# Nanobody replacements at the surface of an ImmA/IrrE family metallo-endopeptidase

The target, an ImmA/IrrE family metallo-endopeptidase: MAKDWVLKEANKLIDKYKFSTPYELIEELGINLQWFDLGTNIMGYNTENNRIPTIVLNTRMDDRAATSVAYHELGHYKCHKGINTNFFTRNSLKHMQMGYESEANLFMFKLLFKDKLNITDSNKYKMLDYYSLPHWMAVYFDKI

The starting nanobody: EVQLVESGGGLVQAGGSLRLSCVASGITIKNNLMAWYRQPPGNERDWVATIIQEQTFYADSVKGRFTVSRDNAKNTLYLQMNSLEPEDTATYYCWDLQSQIWGQGTLVTVSS

Predicted starting complex, target first:
Amino acid sequence: MAKDWVLKEANKLIDKYKFSTPYELIEELGINLQWFDLGTNIMGYNTENNRIPTIVLNTRMDDRAATSVAYHELGHYKCHKGINTNFFTRNSLKHMQMGYESEANLFMFKLLFKDKLNITDSNKYKMLDYYSLPHWMAVYFDKI
Amino acid sequence: EVQLVESGGGLVQAGGSLRLSCVASGITIKNNLMAWYRQPPGNERDWVATIIQEQTFYADSVKGRFTVSRDNAKNTLYLQMNSLEPEDTATYYCWDLQSQIWGQGTLVTVSS
């Protein structure tokens, strides 16, 4: 039950908006989207400037990785409002995450795979590879 | 009005050191993502170093030689550059993500 509310927030967006990319959803929500070269370690983060929510994505990512990072940052926007500094780094991919990061990962999985109902043991790692996600994240498929 | 003003550039011999400063006005830089970029002559602007909260990140070409830091009381970002090499010659720019503002740049020339 502790994670039900994260899935509920994601499902509200799926039910309310029509989108096939995170960028369409970001626009619908009135979130400012920016792309910038953040170097080699920071993949994305969210911030608020003059009460305007902003997601920044690293130009160094390919489109598939950027899709996953954008949904992850949307998770922080929806689920962790008021928490200081939320950013996604290469270290976030190396090890299993807990707390707020795990919630943002669950949110990301729900939105990334909203239209894919036939995820099996034979294809789940290929799906993770497609989005440049580490294989330890396969645990999230069991939770959505 | 938000401004970032870089200083501390100049001519230095290879092996030398410089400390660049970036004084911010019109914003508070505490905890913000701030970064240094550089543009070598005839090349594109490239990332050097980033500070966000207490974490720092560096391009591979400057790791171990450059240190980014900030002084919140002075609202100033620093780049300490040690063991300078001719390939470090560039105009160095300070950048603040929150304001989307660049400084005017400060030229660093490293001679052999």

The site combines target strands, which carry Q34, F36, Y45, N49 and V56, with loops that include D37 to I42 and F87. The nanobody's framework residues Y37, W47 and W102 meet the stretch from F36 to T40, while its CDR loops cover the neighbouring surface. Numbering is sequential along each chain and follows no antibody scheme.

All structures and binding effects here are computed, not measured. Each mutant is made from the best design so far, called the current lead, and compared with it. Replacements are always in the nanobody.

## Q53→G

Does Q53→G make this a better or a worse binder?

Prediction: Neither; it stays comparable. Q53 in CDR2 rests against target T85, whereas glycine keeps no lasting contact. Elsewhere, binder L33 picks up target I42. The T85 contact seems dispensable, and the starting design remains the current lead.

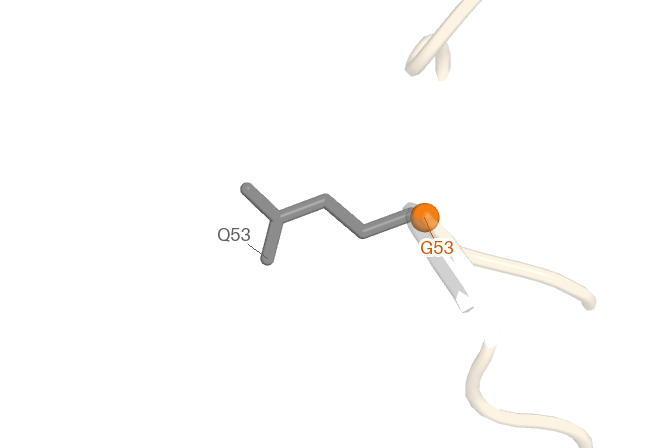
Q53→G, with the old binder laid onto the new pose and no target residue near enough to draw; close-ups show old side chains in gray, new ones in orange and target residues in blue. Each close-up shows one of several predicted models, with close polar atoms joined by dashes; the text goes by what most predictions agree on, which may be fewer bonds.

## L33→F

Does the L33→F mutant outperform the current lead at binding?

Prediction: Yes, it outperforms. Leucine at this CDR1 position lies against target Y45. Phenylalanine keeps that contact and also reaches L38 and I42, so its broad ring probably covers this hydrophobic patch more fully. The mutant becomes the current lead.

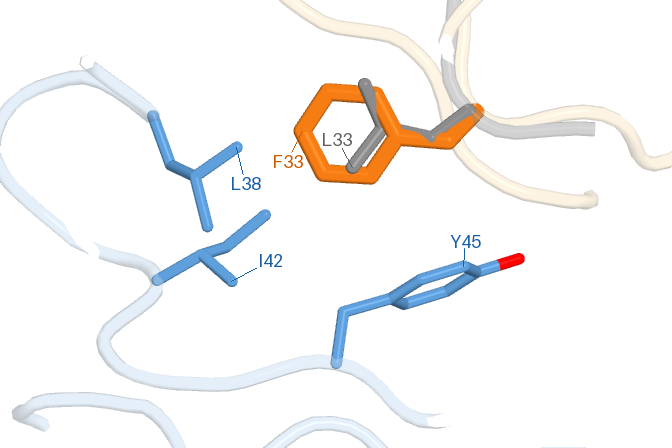
L33→F beside target L38, I42 and Y45.

## T50→W

Would the T50→W mutant be preferred for engaging the target?

Prediction: No, the current lead binds far better. T50 in CDR2 only grazes target L38 and I42, and with tryptophan no reliable binding pose emerges. Although those neighbours are hydrophobic, there may be too little room for an indole ring. T50 stays.

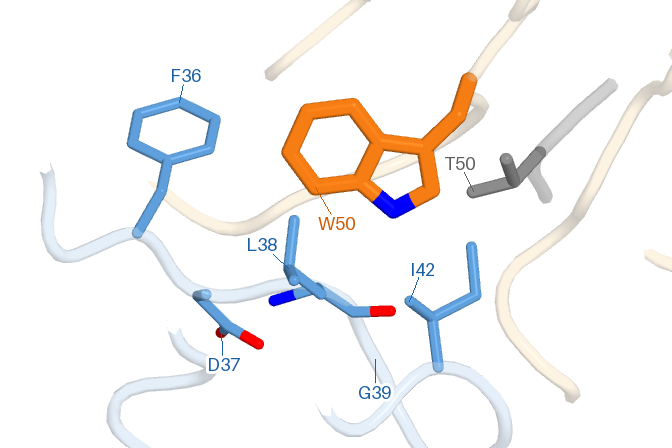
T50→W near target F36, D37, L38, G39 and I42.

## Q98→H

How does Q98→H affect recognition of the target?

Prediction: Recognition looks essentially the same. Q98 in CDR3 makes a backbone hydrogen bond to target N49. Histidine preserves it and adds a hydrogen bond to T47, which brings no evident gain, perhaps because it merely replaces a bond to water. The current lead is unchanged.

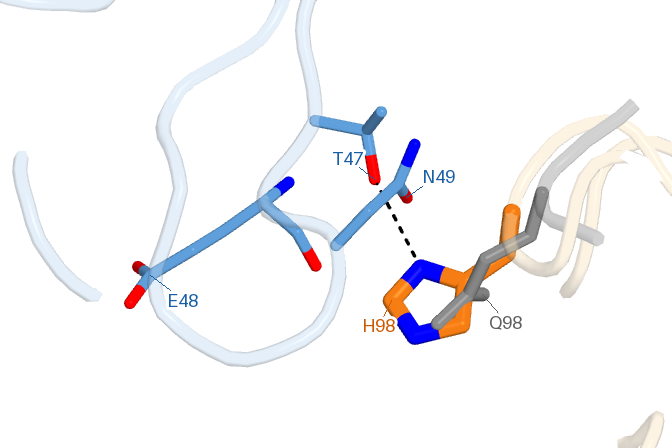
Q98→H beside target T47, E48 and N49.

## Y58→H

Might the Y58→H mutant bind the target more poorly?

Prediction: No; binding should be similar. Y58 in CDR2 just brushes target T40 and N41, and histidine holds no persistent contact. The position appears peripheral, with little to lose. The replacement is not carried forward.

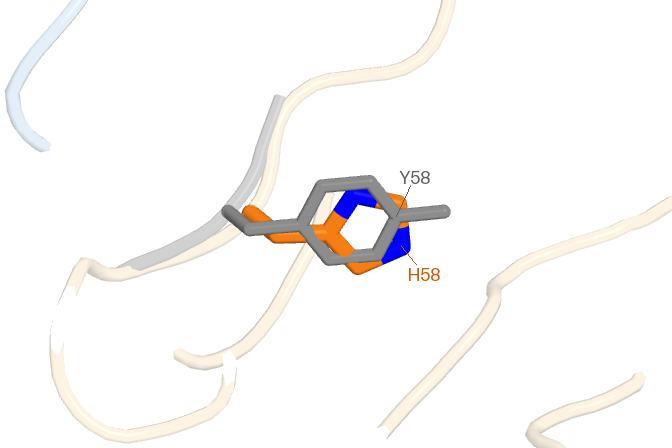
Y58→H, with no target residue close enough to draw.

## F33→L and Q98→E

Do F33→L and Q98→E together make a better or a worse binder?

Prediction: A worse binder. Leucine at 33 touches target I42 and Y45 but gives up L38. Glutamate at 98 keeps the backbone bond to N49, and both leans on and hydrogen-bonds to T47. Leucine has already fared worse than phenylalanine, so the reversion could explain the decline; the effect of the new negative charge cannot be separated. Neither replacement is kept.

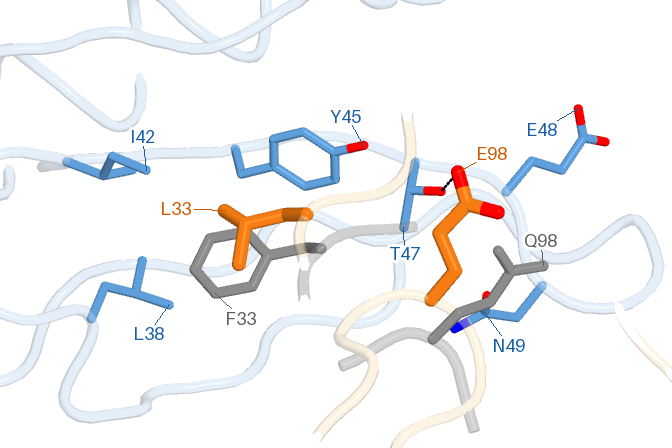
F33→L and Q98→E with target L38, I42, Y45, T47, E48 and N49.

## Q55→H

Does the Q55→H mutant bind better than the current lead?

Prediction: No, they perform alike. Q55 in CDR2 makes only glancing contact with target F87. Histidine settles against that ring, and binder F57 now reaches it too. Such aromatic contacts are often favorable, so they leave the flat result unexplained. Q55 stays.

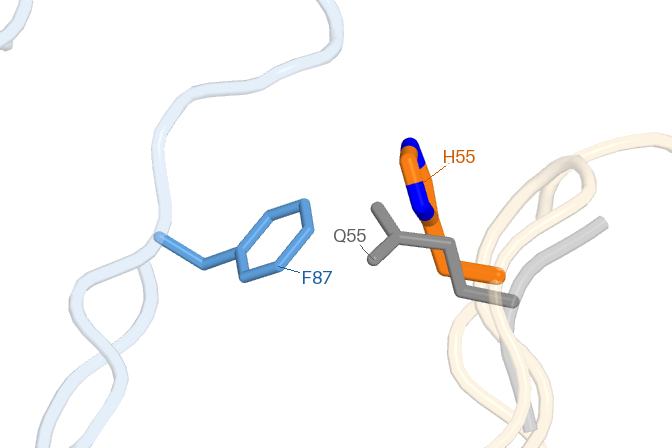
Q55→H beside target F87.

## F57→L and Y58→V

Would a mutant carrying F57→L and Y58→V be preferred for engaging the target?

Prediction: No, the current lead binds far better. F57 in CDR2 lies against target N41 and I42, while Y58 skims T40 and N41. With both rings exchanged for smaller aliphatic side chains, the complex cannot be modelled with confidence. The earlier tolerance of histidine at 58 casts suspicion on position 57, but valine could do harm of its own. Both replacements are dropped.

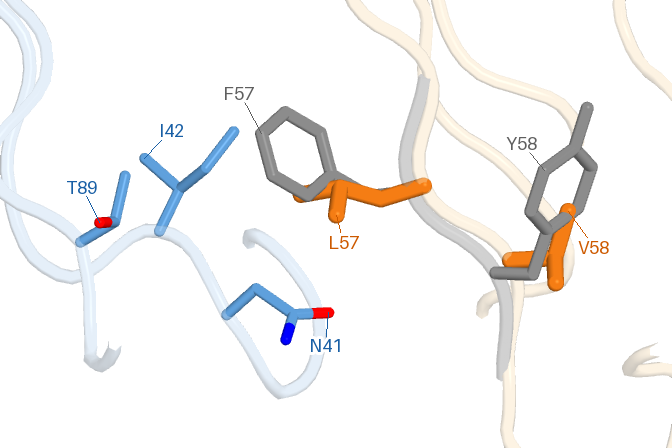
F57→L and Y58→V near target N41, I42 and T89, with the mutant laid onto the earlier design's pose.

## T50→Q

What does T50→Q do to recognition of the target?

Prediction: Recognition suffers severely. Threonine's light contact with target L38 and I42 gives way to a model with no dependable pose. Glutamine and tryptophan differ greatly in polarity, but both are larger than threonine, which points to limited space as the shared problem. T50 is retained.

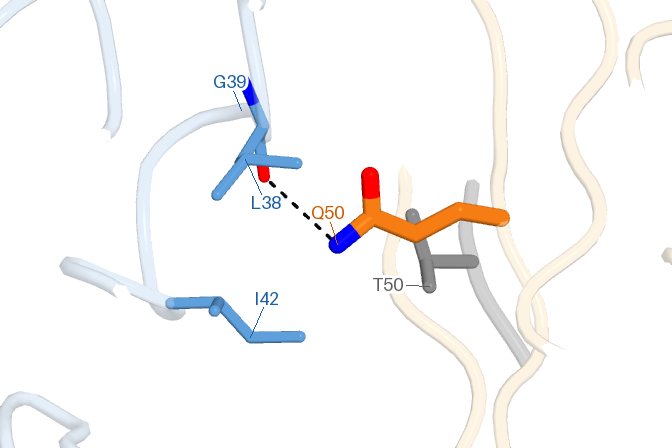
T50→Q near target L38, G39 and I42.

## F33→I and L97→V

Might F33→I with L97→V be expected to weaken binding?

Prediction: No; the mutant should bind better. The pose shifts, and position 33 trades target L38 and Y45 for F87 while keeping I42. In CDR3, L97 sits against target Y45 and V56, whereas V97 touches Y45 and F87 and makes a backbone hydrogen bond to Y45.

Binder Q98 gains backbone-mediated hydrogen bonds with target N46 and T47, and binder Q55 bonds to N91 on a target helix. Binder I52 leaves F87. Framework D46 loses a salt bridge with target R60 but also escapes the like charge of target D37.

The smaller side chains may let CDR3 settle closer along the target strand, though neither can be credited alone. This mutant becomes the current lead.

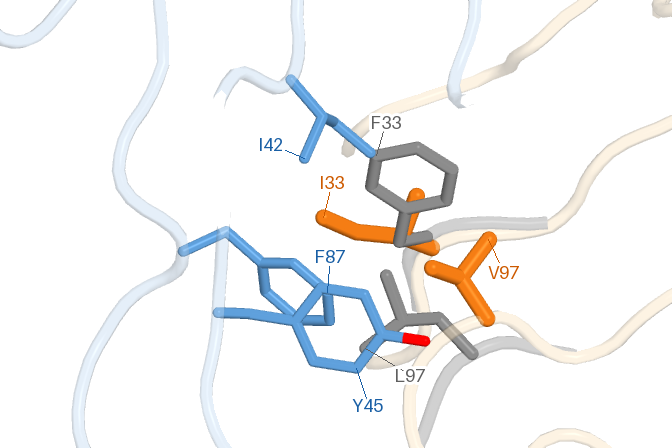
F33→I and L97→V with target I42, Y45 and F87, the old binder laid onto the new pose.

## Q98→H in the shifted pose

Does Q98→H now make a better or a worse binder?

Prediction: A worse binder. Q98 now hydrogen-bonds to the backbone of target N46, bonds to T47 through both backbone and side chain, and rests on F87. Histidine touches T47 and F87, but of those hydrogen bonds it keeps only the backbone link to T47. A replacement that was neutral before is costly here, apparently because glutamine's amide has acquired a specific role. Q98 stays.

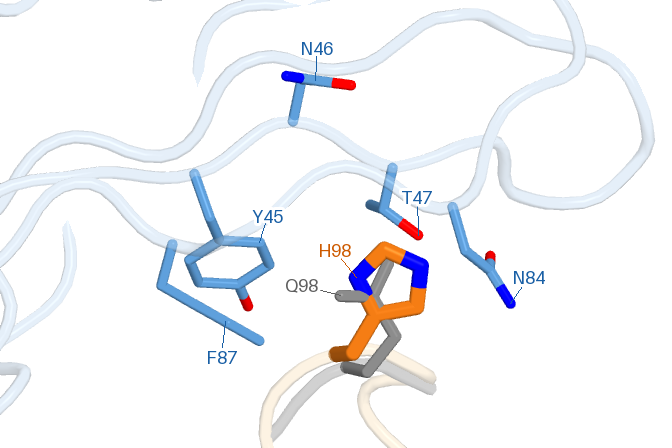
Q98→H with target Y45, N46, T47, N84 and F87.

## Q98→N

Does the Q98→N mutant outperform the current lead?

Prediction: No, it underperforms by a wide margin. Asparagine loses glutamine's hydrogen bonds to target N46 and T47 and makes only faint contact with T47 and F87. It offers the same amide on a chain one carbon shorter, so reach seems to matter as well as chemistry. The current lead stands.

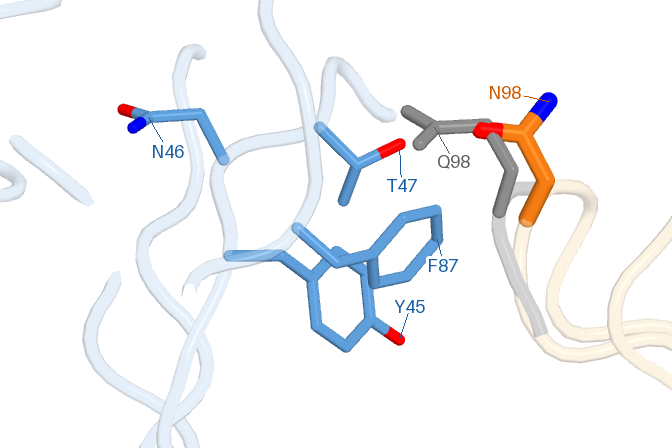
Q98→N with target Y45, N46, T47 and F87.

## I52→P and F57→Y

Would the mutant with I52→P and F57→Y be preferred for engaging the target?

Prediction: No; neither it nor the current lead binds better. I52 in CDR2 grazes target N41 and I42, and proline loses that light contact. Tyrosine at 57 preserves the ring's contact with N41 and adds a hydrogen bond to it, while binder Q55 loses its bond to target N91. Gains and losses may cancel. The pair is not adopted.

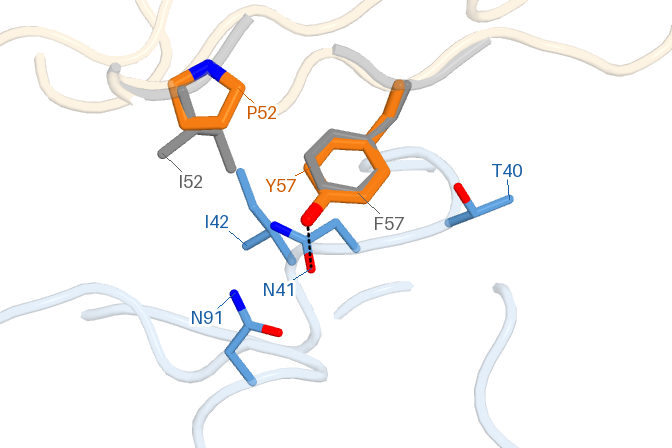
I52→P and F57→Y with target T40, N41, I42 and N91.

## W95→I

How does W95→I change recognition of the target?

Prediction: Recognition suffers greatly. W95 in CDR3 spans target F36 and L38, but isoleucine reaches only F36, and the pose moves. Binder I33 swaps target I42 for Y45, binder I52 finds F87 and V97 finds F36. The hydrogen bonds from V97 to target Y45 and from Q55 to target N91 disappear. The large indole probably both covers hydrophobic surface and holds the nanobody in register. W95 is kept.

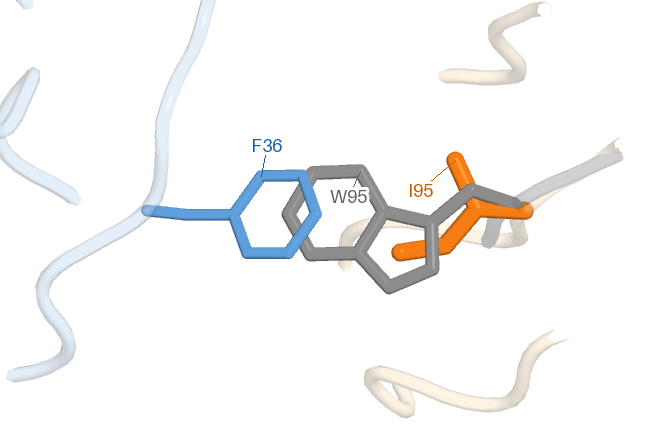
W95→I beside target F36, with the old binder laid onto the new pose.

## F57→M

Might the F57→M mutant bind more poorly?

Prediction: Yes, much poorer binding is expected. F57 lies against target N41, and with methionine the nanobody finds no convincing pose. Together with the leucine and tyrosine mutants, this suggests that a flat, rigid ring suits this loop better than an aliphatic chain. F57 stays.

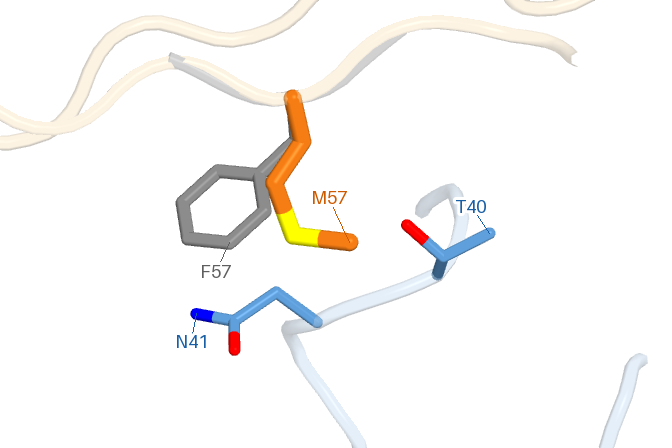
F57→M near target T40 and N41, with the mutant laid onto the earlier design's pose.

## V97→G and Q98→Y

Do V97→G and Q98→Y make a better or a worse binder?

Prediction: A worse binder. Glycine keeps the backbone bond to target Y45 but lacks valine's side-chain contacts with Y45 and F87. Tyrosine retains only the backbone bond to T47, losing glutamine's other links to N46, T47 and F87. Binder I33 gains target Y45 and I52 gains F87, while binder Q55 and Q100 lose hydrogen bonds to N91 and Y45, respectively. Backbone bonding alone seems insufficient, though either replacement could be responsible. Neither is carried forward.

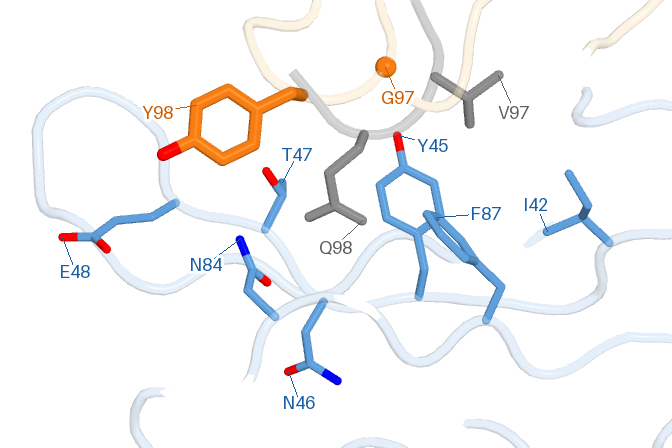
V97→G and Q98→Y among target residues including Y45, N46, T47 and F87.

## I52→V and Q98→R

Does the mutant with I52→V and Q98→R outperform the current lead?

Prediction: No, it falls far behind. No trustworthy pose remains to show new contacts. Valine trims a side chain that only skims target N41 and I42, whereas arginine puts a long, charged group where glutamine bonds to N46 and T47. Arginine is the likelier cause, but it is not tested alone. The current lead is unchanged.

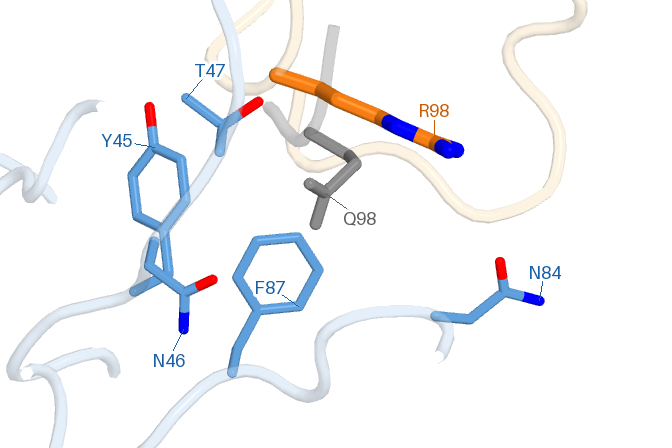
Q98→R with target Y45, N46, T47, N84 and F87.

## I33→P

Would the I33→P mutant be preferred for engaging the target?

Prediction: Yes, it binds better. Isoleucine and proline both nestle against target I42 and F87, so the contacts do not explain the gain. Proline restricts the backbone and may hold CDR1 in a shape suited to binding. This mutant becomes the current lead.

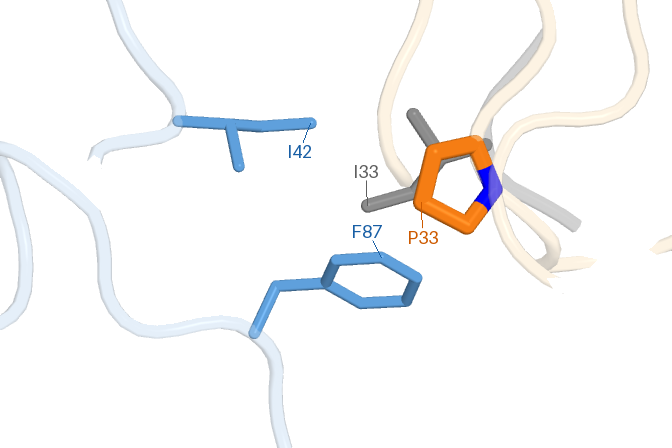
I33→P beside target I42 and F87.

## The final design

The best design overall: EVQLVESGGGLVQAGGSLRLSCVASGITIKNNPMAWYRQPPGNERDWVATIIQEQTFYADSVKGRFTVSRDNAKNTLYLQMNSLEPEDTATYYCWDVQSQIWGQGTLVTVSS

It differs from the start by L33→P and L97→V. It is predicted to bind far better than the starting nanobody, and its interface is modelled with confidence.

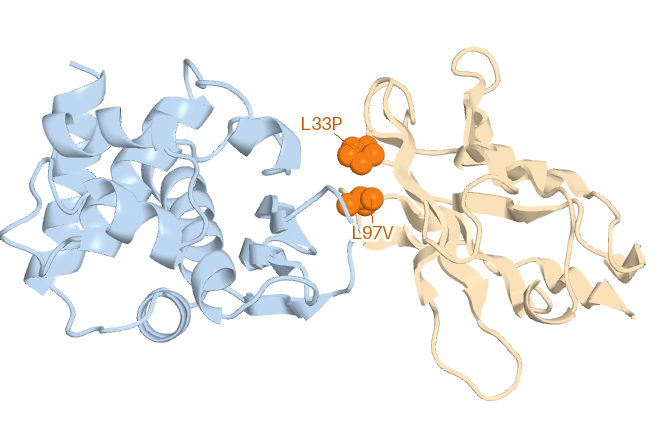
The final complex, with the target in pale blue, the binder in pale orange and the side chains that differ from the start as orange spheres.

## What this target wants from a binder

The predictions favor compact nonpolar side chains around target F87: proline at binder position 33, which also meets I42, and valine at 97, which also meets Y45. They favor glutamine at 98, with the reach to bond to target N46 and T47 in the final pose. Rings are preferred at two other positions: tryptophan at 95, over target F36 and L38, and phenylalanine, or possibly tyrosine, at 57, against N41.

Binder Y37, W47 and W102 cover the target from F36 to T40, and Q100 hydrogen-bonds to target Q34, Y45 and N49, but these positions are never varied. Positions 53, 55 and 58 each accept a replacement in the earlier pose without predicted gain or loss.

The predictions argue against enlarging T50, shrinking W95, removing the ring at 57, or replacing Q98 once it is engaged along the target strand.